Nanobody Variants Against a Bacterial Xcc1710-like Domain-Containing Protein

Target, the Xcc1710-like domain-containing protein: MKLHADRAEGVNVIHACEPGSVSVNGVAYTHSILIPPTGPVQPWEPAALADLTEAHFAPLVAARPEVVVFGSGTTLRFPPPAVLRELMGARIGVESMDTAAACRTFNILVGEGRQVWAALLIGR

Starting nanobody binder, numbered sequentially along its chain: QLQLVESGGGLVQAGGSLRLSCTASGSTFQMGWFRQGPGKEREFVAVIFLIFDITYYVDSVKGRFTISRDNAKNTLYLQMNSLKSEDTAVYYCAAKDGLGSLDFYWGKGTRVTVSS

This is the structural model for those sequences.
Amino acid sequence: MKLHADRAEGVNVIHACEPGSVSVNGVAYTHSILIPPTGPVQPWEPAALADLTEAHFAPLVAARPEVVVFGSGTTLRFPPPAVLRELMGARIGVESMDTAAACRTFNILVGEGRQVWAALLIGR
Amino acid sequence: QLQLVESGGGLVQAGGSLRLSCTASGSTFQMGWFRQGPGKEREFVAVIFLIFDITYYVDSVKGRFTISRDNAKNTLYLQMNSLKSEDTAVYYCAAKDGLGSLDFYWGKGTRVTVSS
């Protein structure tokens, strides 16, 4: 029986990032998403930075990634520290950047075998 | 642990220029400049992500300030041109020493005073 290298199979790849749209594995998303290193892309409720609450990060706390790459939309904006409280308590770091940069960063890190999740605001 | 030493602050007239420097004692993943004006909260000024050569600026300094790094000297720079009185602040160098670091390491700061 031959075994494949587990991390090479089923890895999510972001193929395109446009204003208002992100394509993951050939599927276009026009609403905010959470992207694990492997497995299904998940819908994410907030449409803009101002919509963020601590609860929006609960799936990421539960997933326990090595790091979260946060895409804040078309420009870099930092989430308020209060909404990141549970992530920080679990010692999960967040790297904030614009969504296009977050897409490129995710692809590089996941291609290196890192346990990275992308949290992308898609829209305005 | 990681030590950051700023220099280059001073008194300058509006319209003038200053160049700030920050030397790090060890490896860094991300470096940036923050500032705190009189009676204000500390605010982001500029950041550079070393792995991607990506820079960001706060809107109020775009076109006037340039962040750069000399990797051989492990030194971060902020070239500040066309200075305004509202740029008066203590400028802090900040760095993360690894991917996913929870907090920045901070320098002691260097004062910039812009006189009218």

Every structure and binding outcome here is predicted rather than measured.

1. Problem: The starting design is our parent sequence, and it has no reliable pose on the target, so the contacts of its Leu99 are unknown. Does Leu99Asp make it a better binder? Solution: No, a worse one, by prediction. The pose stays uncertain, though a charge may be unwelcome here.

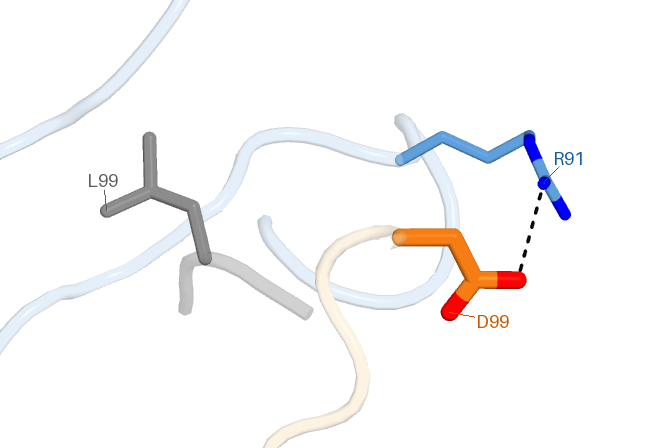
Leu99Asp near target Arg91, with the old binder overlaid on the new pose, the old side chain gray, the new orange and target residues blue. The close-ups each come from a single predicted structure, whose polar contacts are dashed; the discussion ignores those that don't recur across predictions.

2. Problem: Binder Phe49 also lacks known partners. Is the Phe49Arg candidate worse at binding than the parent sequence? Solution: Yes, it is predicted to be worse. No dependable contacts explain this, but losing the aromatic ring may matter.

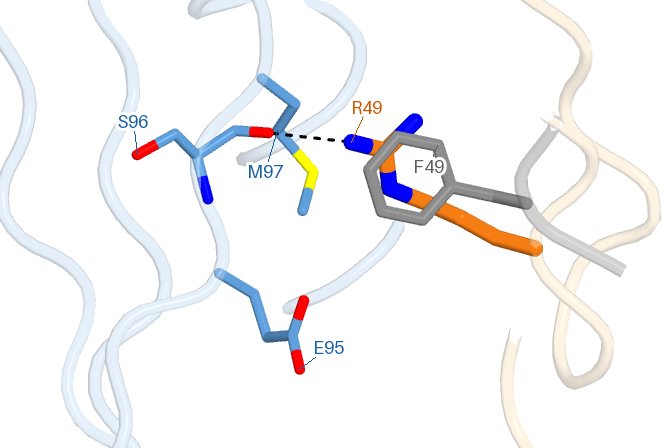
Phe49Arg with target Glu95, Ser96 and Met97.

3. Problem: Lys96Gly removes a positive side chain, contacts unknown, at the start of the binder's third variable loop. Any binding penalty? Solution: Yes, a predicted penalty. Without a settled pose, we cannot separate lost charge from added flexibility.

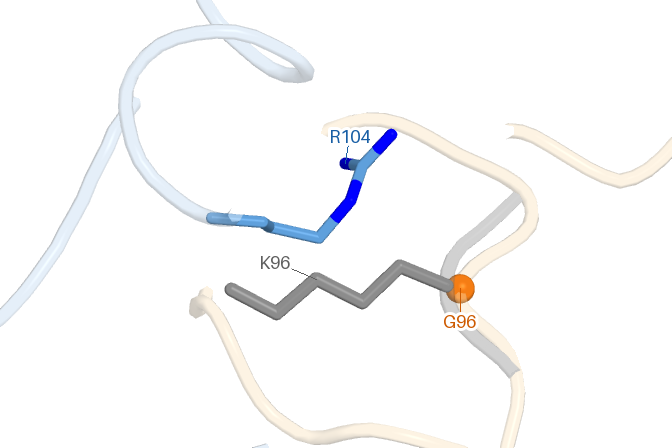
Lys96Gly near target Arg104, with the old binder overlaid on the new pose.

4. Problem: Phe52Trp enlarges a binder ring, while Leu102Ile moves a side-chain branch; neither old residue has established contacts. Can you tell me whether binding gets worse or better with both? Solution: Worse, the prediction suggests. The pose remains unclear, and neither swap can be blamed alone.

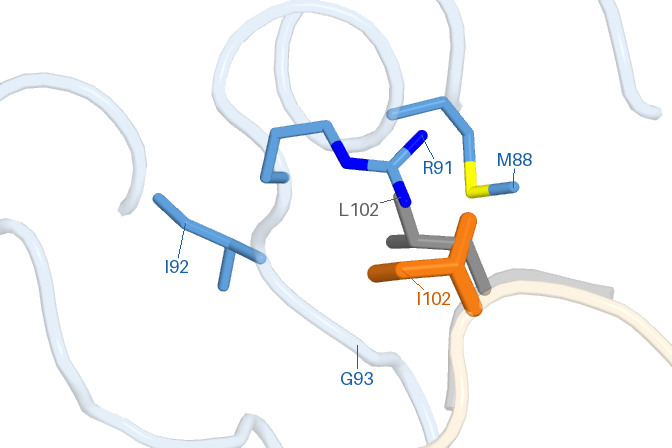
Leu102Ile with target Met88, Arg91, Ile92 and Gly93.

5. Problem: Return to binder Leu99, still unplaced. In your opinion, does Leu99Ile push affinity up or down? Solution: Neither direction, it seems from the prediction, so the parent sequence stays. No clear pose emerges, but one hydrophobic side chain may substitute for another of equal size.

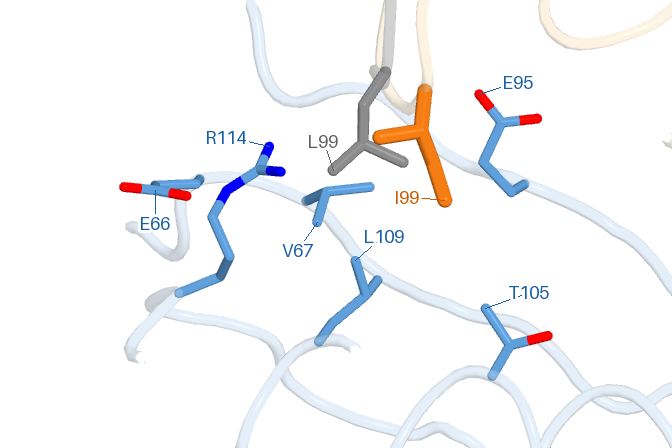
Leu99Ile with target Glu66, Val67, Glu95, Thr105, Leu109 and Arg114.

6. Problem: Binder Leu102, in the third loop, has no known partners either. Does Leu102Glu make a better binder? Solution: No, the modelled binding is worse. Perhaps this position prefers a nonpolar side chain, though there is no trustworthy pose to check.

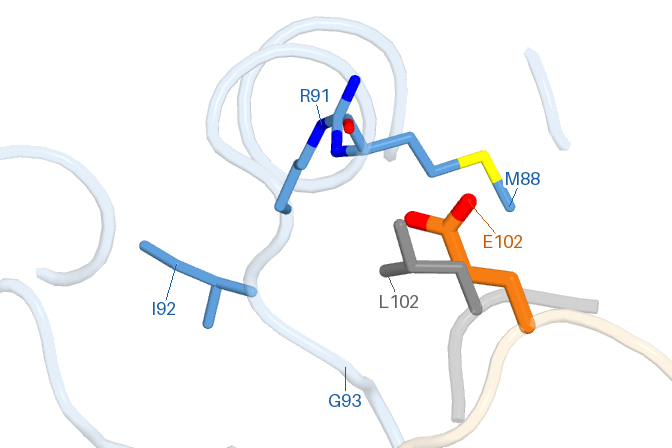
Leu102Glu with target Met88, Arg91, Ile92 and Gly93.

7. Problem: Ile51 lies in the binder's second variable loop, its contacts unresolved. Is the Ile51Arg candidate worse at binding than the parent sequence? Solution: No, it is predicted to be far better, and becomes the parent sequence. A confident pose appears, with Arg51 forming a salt bridge to Glu112 on a target helix. That attraction probably outweighs the like charge of nearby target Arg114.

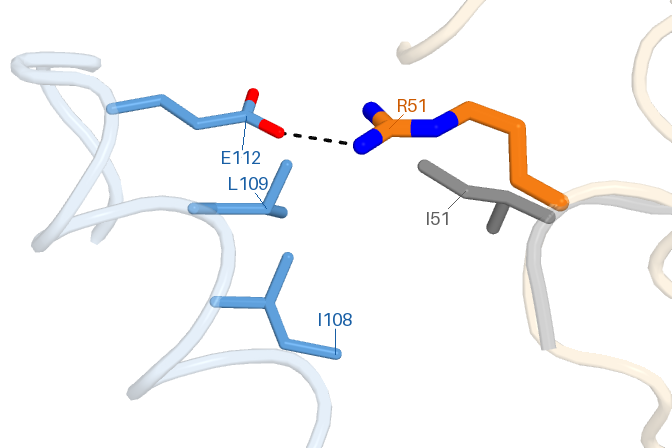
Ile51Arg with target Ile108, Leu109 and Glu112.

8. Problem: Binder Leu99 now rests against target Val67, Glu95 and Leu109. Any binding penalty from Leu99Gln? Solution: Yes, a large predicted penalty. The pose becomes unreliable, plausibly because a polar amide suits this largely hydrophobic patch poorly. That reading also fits the aspartate and isoleucine results.

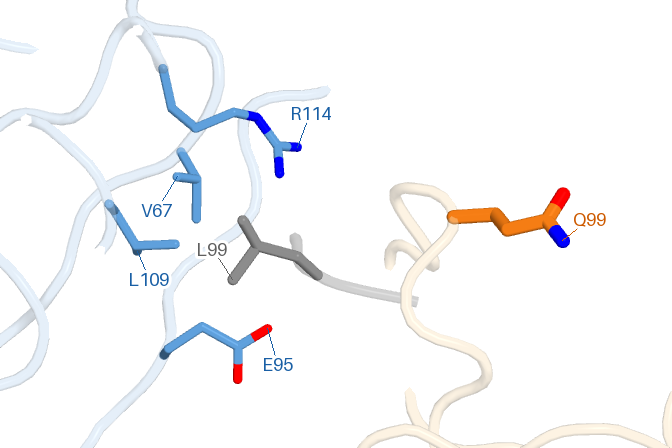
Leu99Gln overlaid on the earlier pose, with target Val67, Glu95, Leu109 and Arg114.

9. Problem: Binder Arg51 pairs with target Glu112, close to Arg114. Can you say whether binding gets worse or better with Arg51Gly? Solution: Worse is the expectation. Glycine holds no steady target contact, supporting the idea that the salt bridge matters.

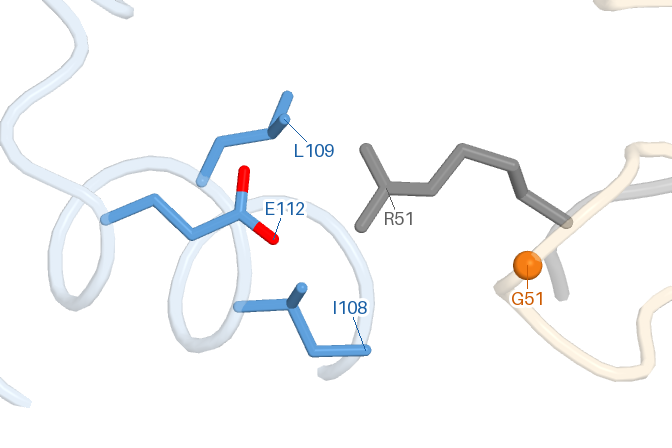
Arg51Gly with target Ile108, Leu109 and Glu112.

10. Problem: Binder Phe49 touches target Met97. Binder Tyr56 lies against target Leu76, Met97 and Asp98, hydrogen bonding to that aspartate's backbone and side chain. Would you say Phe49Tyr with Tyr56Phe pushes affinity up or down? Solution: Up, as computed, and both swaps carry forward. Tyr49 contacts target Glu95 and Met97, and hydrogen bonds to Glu95 and the Ser96 backbone. Phe56 loses the hydrogen bonds, keeps the packing and adds target Ala101, while binder Phe52 reaches Met97. This candidate alone cannot apportion credit.

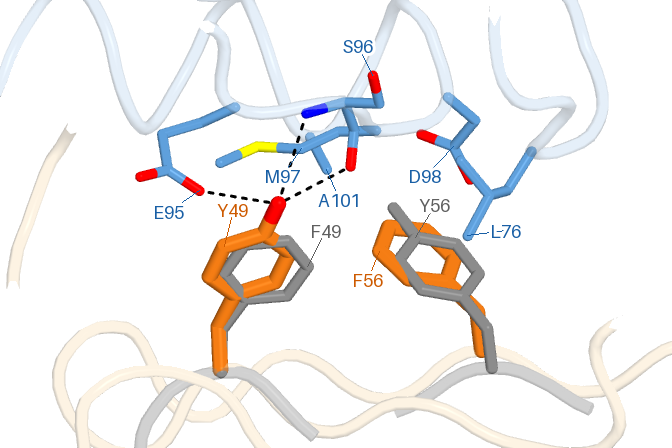
Phe49Tyr and Tyr56Phe with target Leu76, Glu95, Ser96, Met97, Asp98 and Ala101.

11. Problem: Binder Phe56 sits against target Leu76, Met97, Asp98 and Ala101. Does reverting it, Phe56Tyr, make a better binder? Solution: No, predicted binding is about the same, so Phe56 stays. The Asp98 hydrogen bonds return, perhaps offset by lost packing: position 56 leaves Ala101, and binder Phe44, Phe52 and Leu102 leave target Leu76, Met97 and Met88, respectively. This points to Phe49Tyr as the source of the previous gain.

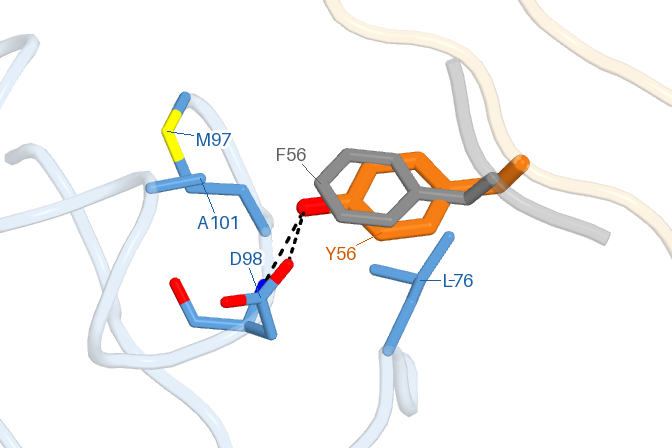
Phe56Tyr with target Leu76, Met97, Asp98 and Ala101.

12. Problem: Phe29, in the binder's first variable loop, leans on Glu95 in a target strand. Is the Phe29Asn candidate worse at binding than the parent sequence? Solution: Yes, far worse in the prediction. Asn29 makes no lasting target contact, suggesting that the ring supplies packing a small amide cannot.

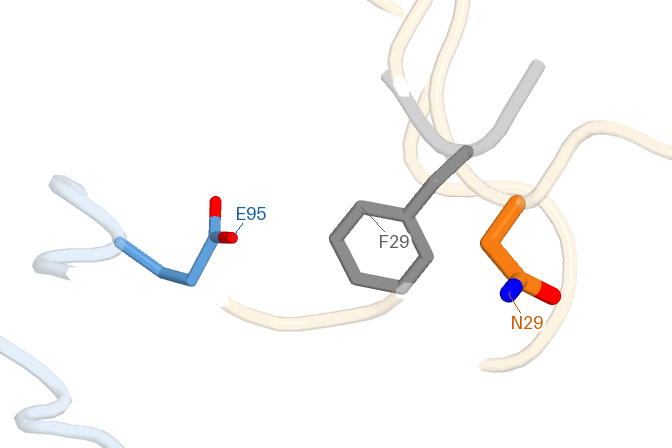
Phe29Asn with target Glu95.

13. Problem: Next door, binder Gln30 only grazes target Glu95. Any binding penalty from Gln30Phe? Solution: None; it is a large predicted bonus, and joins the parent sequence. Phe30 meets Phe78 in a target loop, where ring-against-ring packing probably helps. Binder Tyr49 also gains packing with target Ser96, and binder Leu102 with target Ile92.

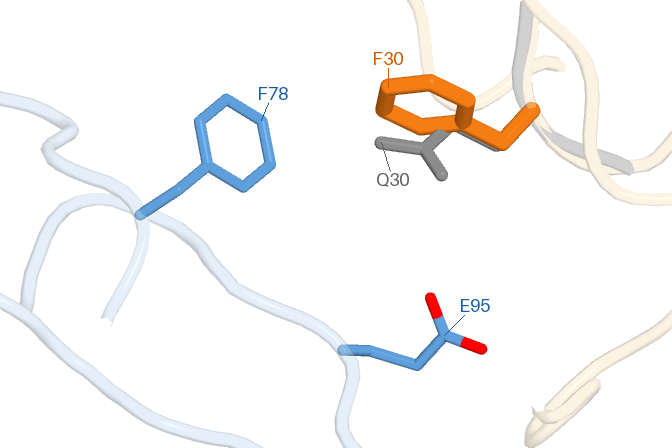
Gln30Phe with target Phe78 and Glu95.

14. Problem: Binder Phe29 rests on target Glu95, while binder Lys96 forms a salt bridge with it and hydrogen bonds to the target's Val94 backbone. Tell me, please, does binding get worse or better with Phe29Leu plus Lys96Ile? Solution: Far worse, the prediction indicates. No reliable pose survives. Losing the ring, the charge or both could be responsible.

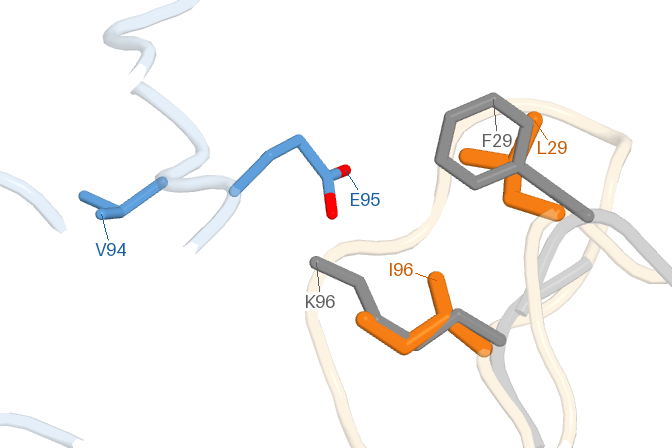
Phe29Leu and Lys96Ile overlaid on the earlier pose, with target Val94 and Glu95.

15. Problem: Binder Tyr49 lies along target Glu95, Ser96 and Met97, hydrogen bonding to Glu95 and the Ser96 backbone. What is your view: does Tyr49Ile push affinity up or down? Solution: Sharply down, as modelled. Ile49 retains only Met97, and binder Leu102 loses target Ile92. Isoleucine presumably lacks the reach and hydroxyl needed to engage this strand.

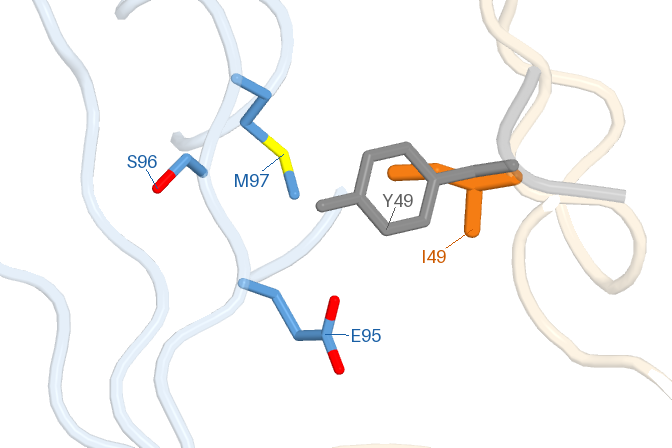
Tyr49Ile with target Glu95, Ser96 and Met97.

16. Problem: Binder Lys96 holds target Val94 and Glu95, and the backbone of binder Gly100 hydrogen bonds to that same glutamate. Does Lys96Ser with Gly100Ser make a better binder? Solution: No, a far worse one is predicted. The pose turns uncertain. Serine cannot replace the salt bridge and might strain the loop at position 100, but neither effect is isolated.

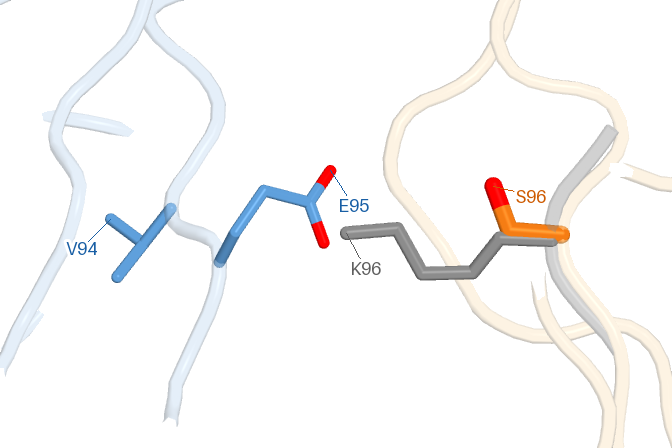
Lys96Ser overlaid on the earlier pose, with target Val94 and Glu95.

17. Problem: Binder Phe56 contacts target Leu76, Met97, Asp98 and Ala101. Is the Phe56Arg candidate worse at binding than the parent sequence? Solution: No, it is predicted to be roughly equivalent, and Phe56 stays. Arg56 keeps Leu76 and forms a salt bridge with Asp98, while binder Phe104 gains target Phe78. These gains may balance the lost packing.

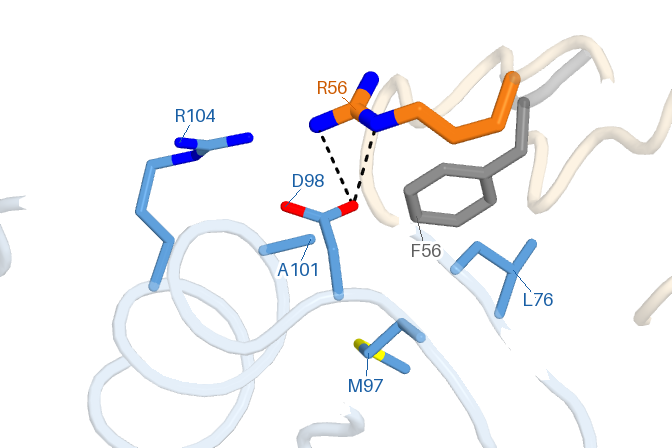
Phe56Arg with target Leu76, Met97, Asp98, Ala101 and Arg104.

The best design is candidate 13, which carries Gln30Phe, Phe49Tyr, Ile51Arg and Tyr56Phe. It has a confidently modelled interface and is predicted to bind far better than the start.

Its sequence: QLQLVESGGGLVQAGGSLRLSCTASGSTFFMGWFRQGPGKEREFVAVIYLRFDITFYVDSVKGRFTISRDNAKNTLYLQMNSLKSEDTAVYYCAAKDGLGSLDFYWGKGTRVTVSS

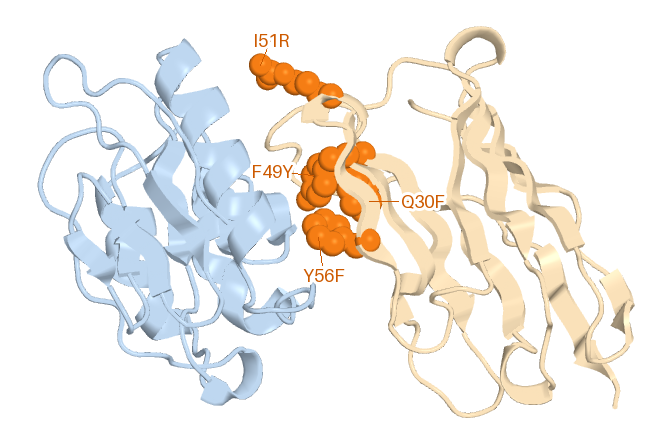
The whole final complex, with the target pale blue, the binder pale orange and side chains that differ from the start as orange spheres.

So what does this target want from a binder? The predictions favor surrounding its strand from Val94 to Met97, especially Glu95. The binder does this with an aromatic ring at 29, a hydrogen-bonding tyrosine at 49, a lysine at 96 and the backbone of Gly100. They also favor arginine at binder position 51, opposite target Glu112, and phenylalanine at 30, against target Phe78.

Hydrophobic side chains are preferred at binder position 99, beside target Val67 and Leu109, and at 102, beside target Met88 and Ile92. Binder Phe52 covers target Thr105, Ile108 and Leu109, although no swap tests it alone. Binder position 56 is more forgiving, with phenylalanine, tyrosine and arginine faring similarly.

The predictions argue against an acid or amide at binder position 99, an acid at 102, giving up the rings at 29 and 49, and removing the positive side chains at 51 and 96.